The target is the C-terminal tRNA nuclease domain of a bacterial CdiA protein, and the binder is an antibody Fv. Every structure and binding effect described here was computed, not measured, and may be mistaken.

Target sequence: MAKSKGKILPNGVVLENHEMATVVFLTELGYDIELIPPSRIEGLRSPDIRMLEIAWEIKTPKGSSRWTIENQFRRAVKQSSHLVFDARRLKMPSGKIIREVSKQFYHFKGIKRLMLITKQGDLVDFEK

Starting antibody: VH: EVQLQQSGPELVKPGASVKMSCKASGYNFPSYSMHWVKQKPGQGLEWIGYINPNNGNTKYNEKFKGKATLTSDKSSSTAYMELSSLTSEDSAVYYCARGQLFRYWGQGTLVTVSA VL: DIVMTQSPATLSVTPGDRVSLSCRASQSIYDLLHWYRQKSHESPRLLIKYADYLQSGIPSRFSGSGSGSDFTLSINSVEPEDVGVYYCQNTLNSSATFGSGTKLEIK

Residues are numbered sequentially along each chain, not by an antibody numbering scheme. In the starting model, the heavy chain covered target Gly30, Asp32, Leu52 to Ile54, Arg113 and the end of the C-terminal strand around Glu127. The light chain met the same strand at Val124 to Phe126, along with a helix bearing Ile98, Ser102 and Tyr106. Each design was compared with the parent sequence, meaning the best one found up to that point.

## Design 1: CDR-H1 and CDR-H3

The first changes were heavy-chain Pro30Thr/Gly99Ser. Pro30 had rested against target Glu53, while Gly99 only grazed target Glu127.

Predicted binding was weaker. Both new hydroxyls hydrogen-bonded to their neighboring glutamates, but heavy-chain Gln100 stopped packing against target Asp125. Proline and glycine have unusual backbone preferences, so replacing them may have cost more in loop shape than the bonds repaid.

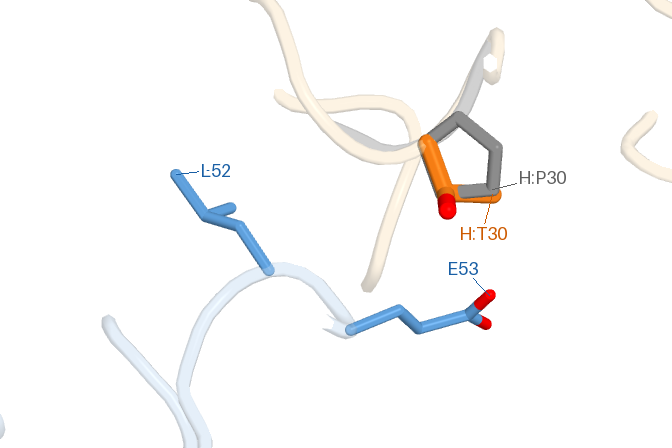
Heavy-chain Pro30Thr beside target Leu52 and Glu53, with the old side chain gray, the new one orange and target residues blue. The close-ups each come from a single predicted structure, whose polar contacts are dashed; the discussion ignores those that don't recur across predictions.

## Design 2: CDR-L1 and CDR-L2

This design carried light-chain Leu32Ile/Leu33Val/Tyr53His. Leu32 had touched target Val124, Leu33 had no lasting partner, and Tyr53 lay against target Ser102 and Tyr106.

The combination was predicted to boost binding and became the parent sequence. Ile32 reached target Ile98 as well as Val124, and His53 hydrogen-bonded to Ser102 while staying against Tyr106. Val33 remained out of contact. Branched isoleucine may fit better between helix and strand, and histidine combines a flat ring with polar nitrogens, though no change was tested alone.

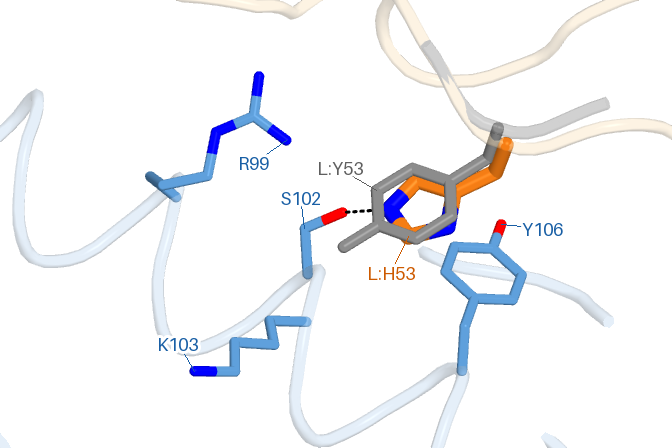
Light-chain Tyr53His with target Arg99, Ser102, Lys103 and Tyr106.

## Design 3: CDR-H2 and CDR-L3

Heavy-chain Asn54Tyr was joined by light-chain Leu92Tyr/Ser94Ile. Asn54 had contacted target Leu52, Leu92 sat against target Asp122, and Ser94 brushed target Leu123.

These changes were predicted to destabilize the complex greatly. Yet Tyr54 spread over target Asp32, Leu52 and Glu53, Tyr92 bonded to Asp122 and reached Val124, and Ile94 packed against Leu123. The contacts do not explain the loss, although covering acidic groups with rings can be costly.

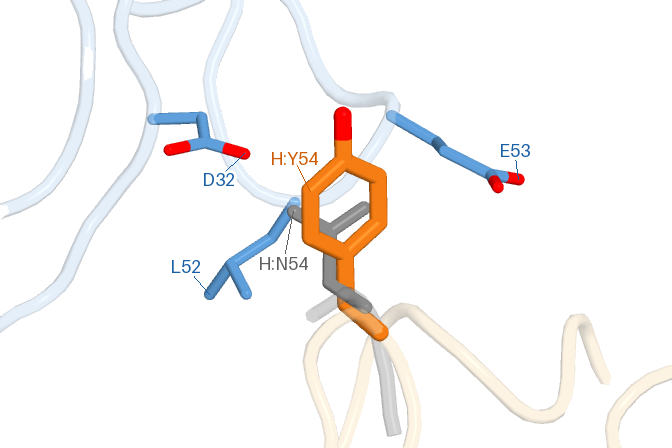
Heavy-chain Asn54Tyr with target Asp32, Leu52 and Glu53.

## Design 4: CDR-H2, CDR-L1 and CDR-L2

Next came heavy-chain Asn55Ser with light-chain Tyr30Thr/His53Ala. Asn55 had bonded to the backbone of target Gly30, Tyr30 covered target Ser94, Gly95 and Ile98, and His53 engaged target Ser102 and Tyr106.

Predicted binding was far weaker, and the antibody could not be placed reliably. Shortening all three side chains probably removed too much support, particularly along the helix.

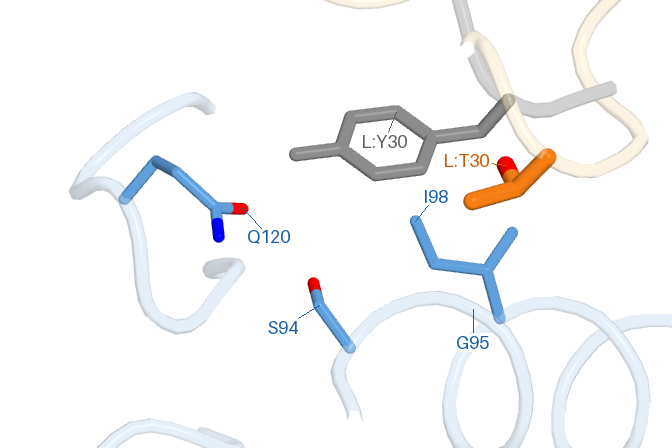
Light-chain Tyr30Thr with target Ser94, Gly95, Ile98 and Gln120.

## Design 5: Around the C-terminal strand

Heavy-chain Tyr32Gln/Gln100Arg was paired with light-chain Tyr50Trp. Tyr32 had lain against target Arg113 and Glu127, and the Gln100 backbone bonded to Glu127. Tyr50 had packed against target Tyr106, Val124 and Phe126 and bonded to the Asp125 backbone.

The set was expected to hurt badly, and no dependable binding arrangement emerged. Glutamine lacks a broad face to lay against arginine, and tryptophan may have crowded the hydrophobic patch.

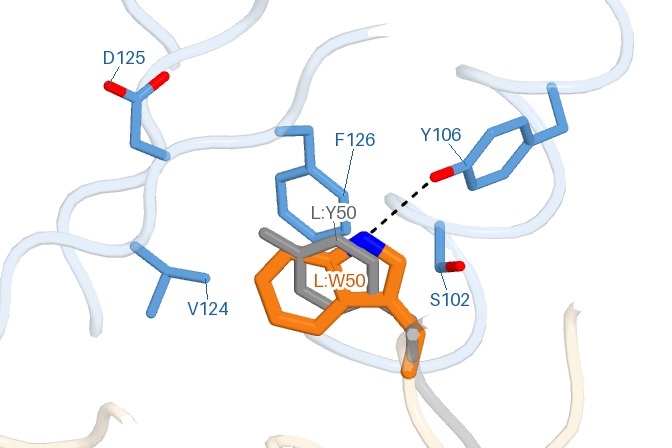
Light-chain Tyr50Trp with target Ser102, Tyr106 and Val124 to Phe126.

## Design 6: Tyrosines in both chains

The changes were heavy-chain Tyr32Asn and light-chain Tyr30Phe. The first tyrosine had contacted target Arg113 and Glu127, the second target Ser94, Gly95 and Ile98.

This pair was predicted to diminish binding sharply. Phe30 kept its helix contacts, whereas Asn32 scarcely reached either partner, making the missing heavy-chain ring the likelier cause.

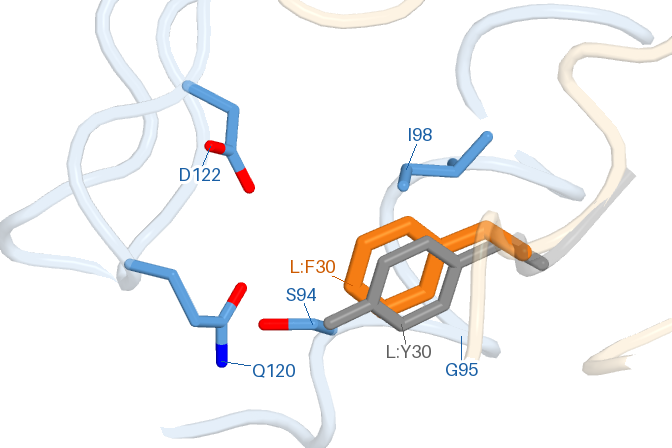
Light-chain Tyr30Phe with target Ser94, Gly95, Ile98, Gln120 and Asp122.

## Design 7: CDR-H1, CDR-H3 and CDR-L3

Heavy-chain Ser31Pro/Leu101Val accompanied light-chain Asn93Arg. Ser31 had bonded to the target Leu52 backbone, touched Ile54 and used its own backbone to bond to Arg113. Leu101 had rested on target Glu127, and Asn93 skimmed target Asp122.

The changes were predicted to be harmful. Arg93 formed a salt bridge with Asp122, but Val101 fell short of Glu127 and Pro31 lost the Leu52 bond. Heavy-chain Asn28 and Pro30 also released target Glu53, suggesting that CDR-H1 had shifted.

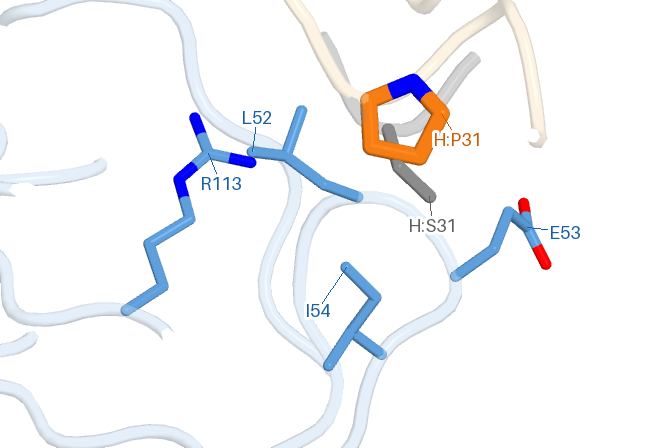
Heavy-chain Ser31Pro with target Leu52, Glu53, Ile54 and Arg113.

## Design 8: CDR-H1 and CDR-H2

In heavy-chain Tyr32His/Asn55Ser, the outgoing tyrosine had lain against target Arg113 and Glu127, and the asparagine had bonded to the target Gly30 backbone.

The pair was predicted to be very harmful. His32 kept both partners and even bonded to Glu127, but Ser55 hardly reached Gly30, and heavy-chain Ser31 lost its bond to target Leu52. Both replacements may simply have been too small.

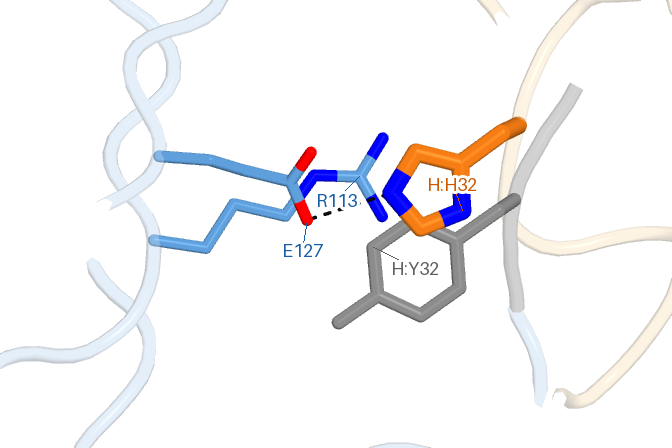
Heavy-chain Tyr32His with target Arg113 and Glu127.

## Design 9: Polar contacts of CDR-H2

Heavy-chain Tyr50Leu/Asn55Ile replaced residues that had hydrogen-bonded to target Lys3 and the target Gly30 backbone, respectively.

These changes were expected to hurt. Leu50 made no lasting contact, and Ile55 packed against target Gly30 and Asp32. Nonpolar side chains cannot supply the lost bonds, and new bonds from light-chain Asn93 to target Asp122 and Leu123 apparently did not compensate.

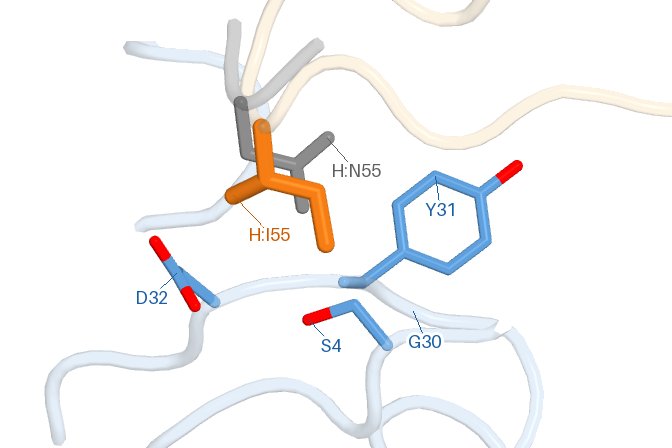
Heavy-chain Asn55Ile with target Ser4, Gly30, Tyr31 and Asp32.

## Design 10: Heavy-chain positions 30 and 50

Here the changes were heavy-chain Pro30Lys/Tyr50Trp. Pro30 had touched target Glu53, and Tyr50 had bonded to target Lys3.

Predicted binding weakened. Lys30 formed a salt bridge with Glu53, but Trp50 found no steady partner and heavy-chain Asn54 left target Leu52. As in design 1, a polar bond to Glu53 may have been poor payment for proline's rigidity.

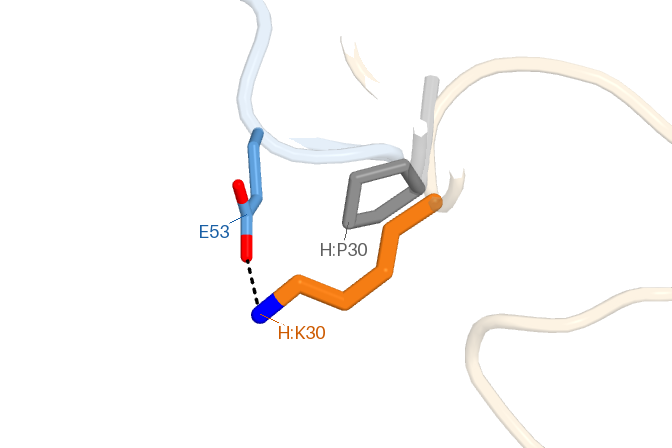
Heavy-chain Pro30Lys with target Glu53.

## Design 11: Position 31 in both chains, and CDR-L3

Heavy-chain Ser31Asp was combined with light-chain Asp31Gly/Asn93Thr. Ser31 had engaged target Leu52, Ile54 and Arg113, Asp31 formed a salt bridge with target Arg99, and Asn93 only grazed target Asp122.

The combination was predicted to destabilize the complex severely, leaving its geometry uncertain. Glycine cannot form the salt bridge, and the new heavy-chain aspartate may have been unwelcome near nonpolar Ile54 and acidic Glu53 of the target.

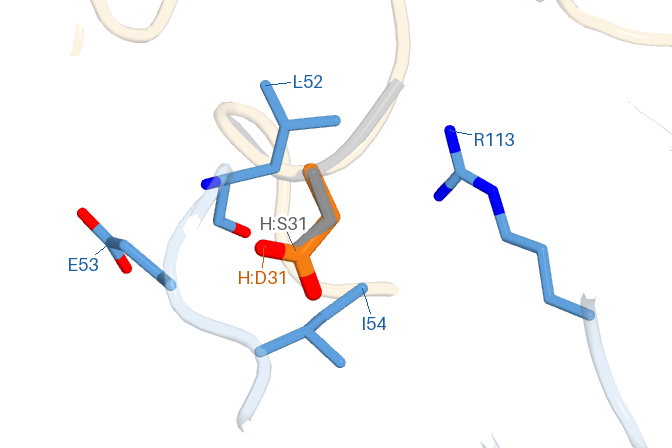
Heavy-chain Ser31Asp, laid onto the parent's pose, with target Leu52, Glu53, Ile54 and Arg113.

## Design 12: CDR-H1, CDR-H3 and CDR-L1

This design combined heavy-chain Tyr32Arg/Arg103Ala with light-chain Ile32Phe. Tyr32 had contacted target Arg113 and Glu127, Arg103 bonded to the target Lys128 backbone, and Ile32 sat against target Ile98 and Val124.

Predicted binding was much weaker, with no trustworthy model of the complex. Arg32 might repel target Arg113, alanine cannot replace the Lys128 bond, and phenylalanine may be too bulky between helix and strand.

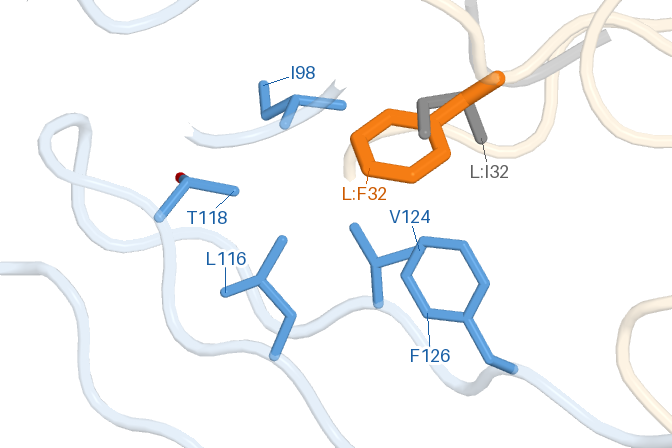
Light-chain Ile32Phe with target Ile98, Leu116, Thr118, Val124 and Phe126.

## Design 13: Neighbors in CDR-L1

Light-chain Tyr30Phe/Asp31Glu altered the ring covering target Ser94, Gly95 and Ile98 and the acid paired with target Arg99.

The changes were predicted to be harmless but no improvement, so the parent sequence stayed. Phe30 still met Ser94 and Ile98, while Glu31 lost the salt bridge. Both that bridge and the tyrosine hydroxyl seemed dispensable here, which further implicated heavy-chain Tyr32Asn in design 6.

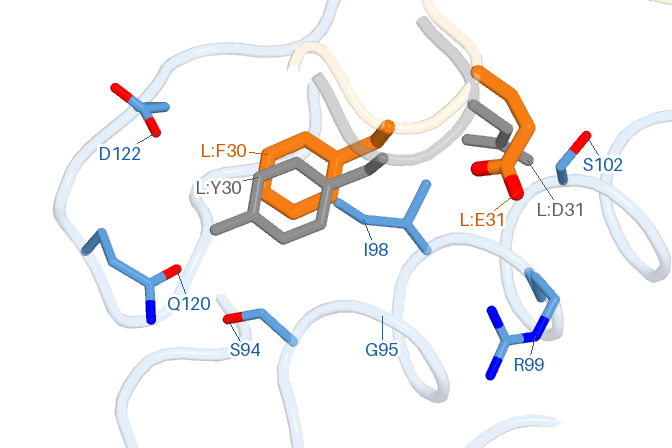
Light-chain Tyr30Phe/Asp31Glu with target Ser94, Gly95, Ile98 and Arg99.

## Design 14: Aromatics in CDR-H2

The changes were heavy-chain Tyr50Trp/Asn52Trp/Asn54Phe. Tyr50 had bonded to target Lys3, Asn52 brushed target Gly30, Tyr31 and Leu52, and Asn54 contacted Leu52.

They were predicted to diminish binding greatly. Trp52 met Tyr31 and Phe54 covered Gly30, Tyr31 and Leu52, while Trp50 had no stable partner. Heavy-chain Pro30 and Ser31 lost their packing against target Glu53 and Ile54, so the added bulk may have displaced CDR-H1.

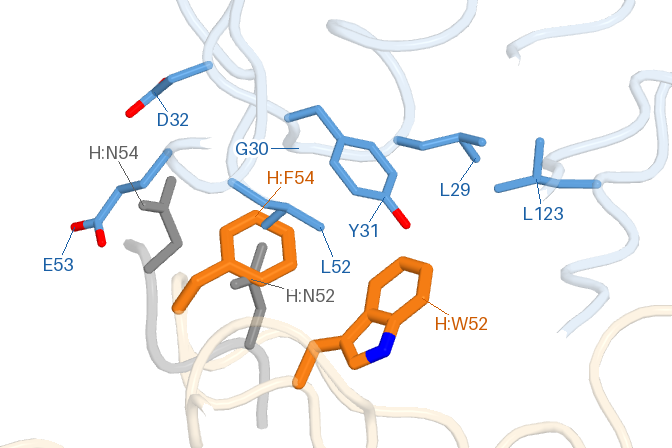
Heavy-chain Asn52Trp/Asn54Phe with target Gly30, Tyr31, Asp32 and Leu52.

## Design 15: CDR-H3 and CDR-L2

Heavy-chain Gln100Arg was paired with light-chain Tyr50Phe. The Gln100 backbone had bonded to target Glu127, while Tyr50 touched target Tyr106, Val124 and Phe126 and bonded to the Asp125 backbone.

This pair was expected to help and became the new parent sequence. Arg100 lay against Asp125, Phe50 kept the hydrophobic contacts without the hydrogen bond, and heavy-chain Asn55 gained a bond to target Asp32. Positive charge may suit the acidic strand even without a salt bridge, and phenylalanine avoids burying a hydroxyl. Design 5 had also contained Gln100Arg, so its other changes probably caused that loss.

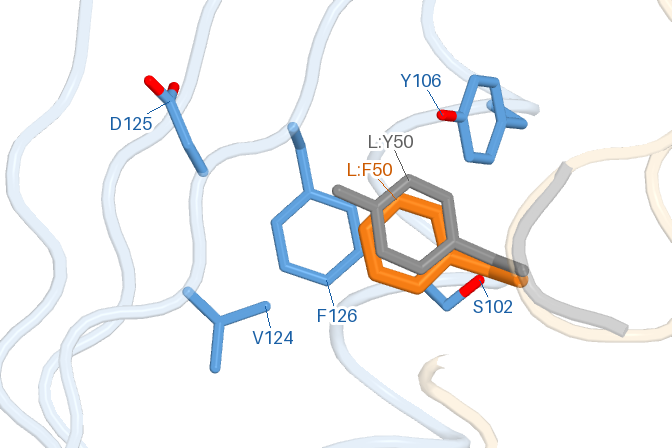
Light-chain Tyr50Phe with target Ser102, Tyr106 and Val124 to Phe126.

## Design 16: Heavy-chain positions 31 and 52

Heavy-chain Ser31Pro/Asn52Ser replaced the serine engaging target Leu52, Ile54 and Arg113 and the asparagine skimming target Gly30, Tyr31 and Leu52.

Predicted binding was far weaker. As in design 7, Pro31 lost the Leu52 bond and CDR-H1 let go of target Glu53. Ser52 made no lasting contact, and heavy-chain Asn55 lost its bond to target Asp32, hinting that Asn52 had supported its own loop.

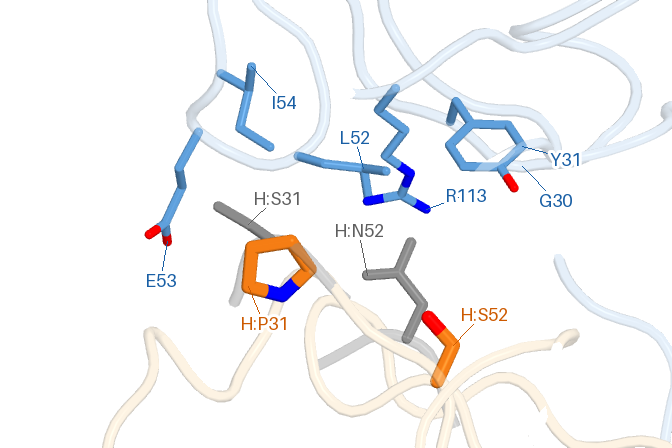
Heavy-chain Ser31Pro/Asn52Ser with target Gly30, Tyr31, Leu52 to Ile54 and Arg113.

## Design 17: Heavy-chain positions 31 and 100

In heavy-chain Ser31Tyr/Arg100Asn, the serine had engaged target Leu52, Ile54 and Arg113, and the arginine had lain against target Asp125.

The changes were predicted to destabilize the complex. Tyr31 kept the serine's contacts and added packing against Leu52, and Asn100 still touched Asp125. However, CDR-H1 again released target Glu53. That shift, or the loss of positive charge, may have outweighed the added packing.

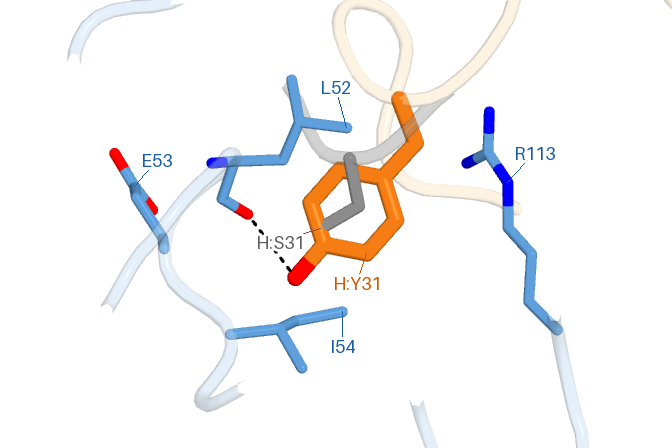
Heavy-chain Ser31Tyr with target Leu52, Glu53, Ile54 and Arg113.

## What the predictions favor

Design 15 was the best overall, carrying heavy-chain Gln100Arg and light-chain Leu32Ile/Leu33Val/Tyr50Phe/Tyr53His. Its interface was modelled with confidence, and its predicted binding was far stronger than that of the starting antibody.

Final antibody: VH: EVQLQQSGPELVKPGASVKMSCKASGYNFPSYSMHWVKQKPGQGLEWIGYINPNNGNTKYNEKFKGKATLTSDKSSSTAYMELSSLTSEDSAVYYCARGRLFRYWGQGTLVTVSA VL: DIVMTQSPATLSVTPGDRVSLSCRASQSIYDIVHWYRQKSHESPRLLIKFADHLQSGIPSRFSGSGSGSDFTLSINSVEPEDVGVYYCQNTLNSSATFGSGTKLEIK

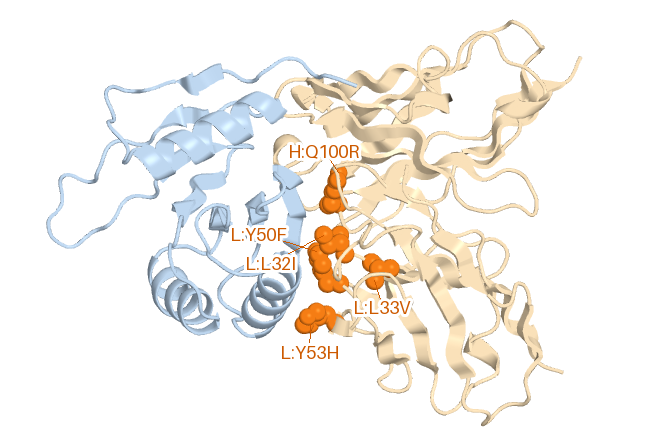
The final complex, with the target pale blue, the antibody pale orange and side chains that differ from the start as orange spheres.

Because changes came in groups, preferences at single positions remain inferences. On the light chain, the predictions favored moderately sized hydrophobic residues between the target's helix and strand: Ile32 against target Ile98 and Val124, and Phe50 against target Tyr106, Val124 and Phe126. They also favored an aromatic ring at light-chain position 30 and a polar ring, histidine, at position 53 beside target Ser102.

On the heavy chain, they favored Arg98, Arg100 and Arg103 along the target's acidic C-terminal stretch, and Tyr32 against target Arg113 and Glu127. Every design replacing that tyrosine was predicted to bind far more weakly. Compact Pro30 and Ser31 suited target Leu52 to Ile54, and the CDR-H2 asparagines suited the polar surface around target Gly30 and Asp32.

The predictions argued against adding aromatic bulk to CDR-H2, putting larger rings at light-chain positions 32 and 50, shortening heavy-chain Asn55, or accepting a new hydrogen bond or salt bridge at the expense of the existing fit of CDR-H1.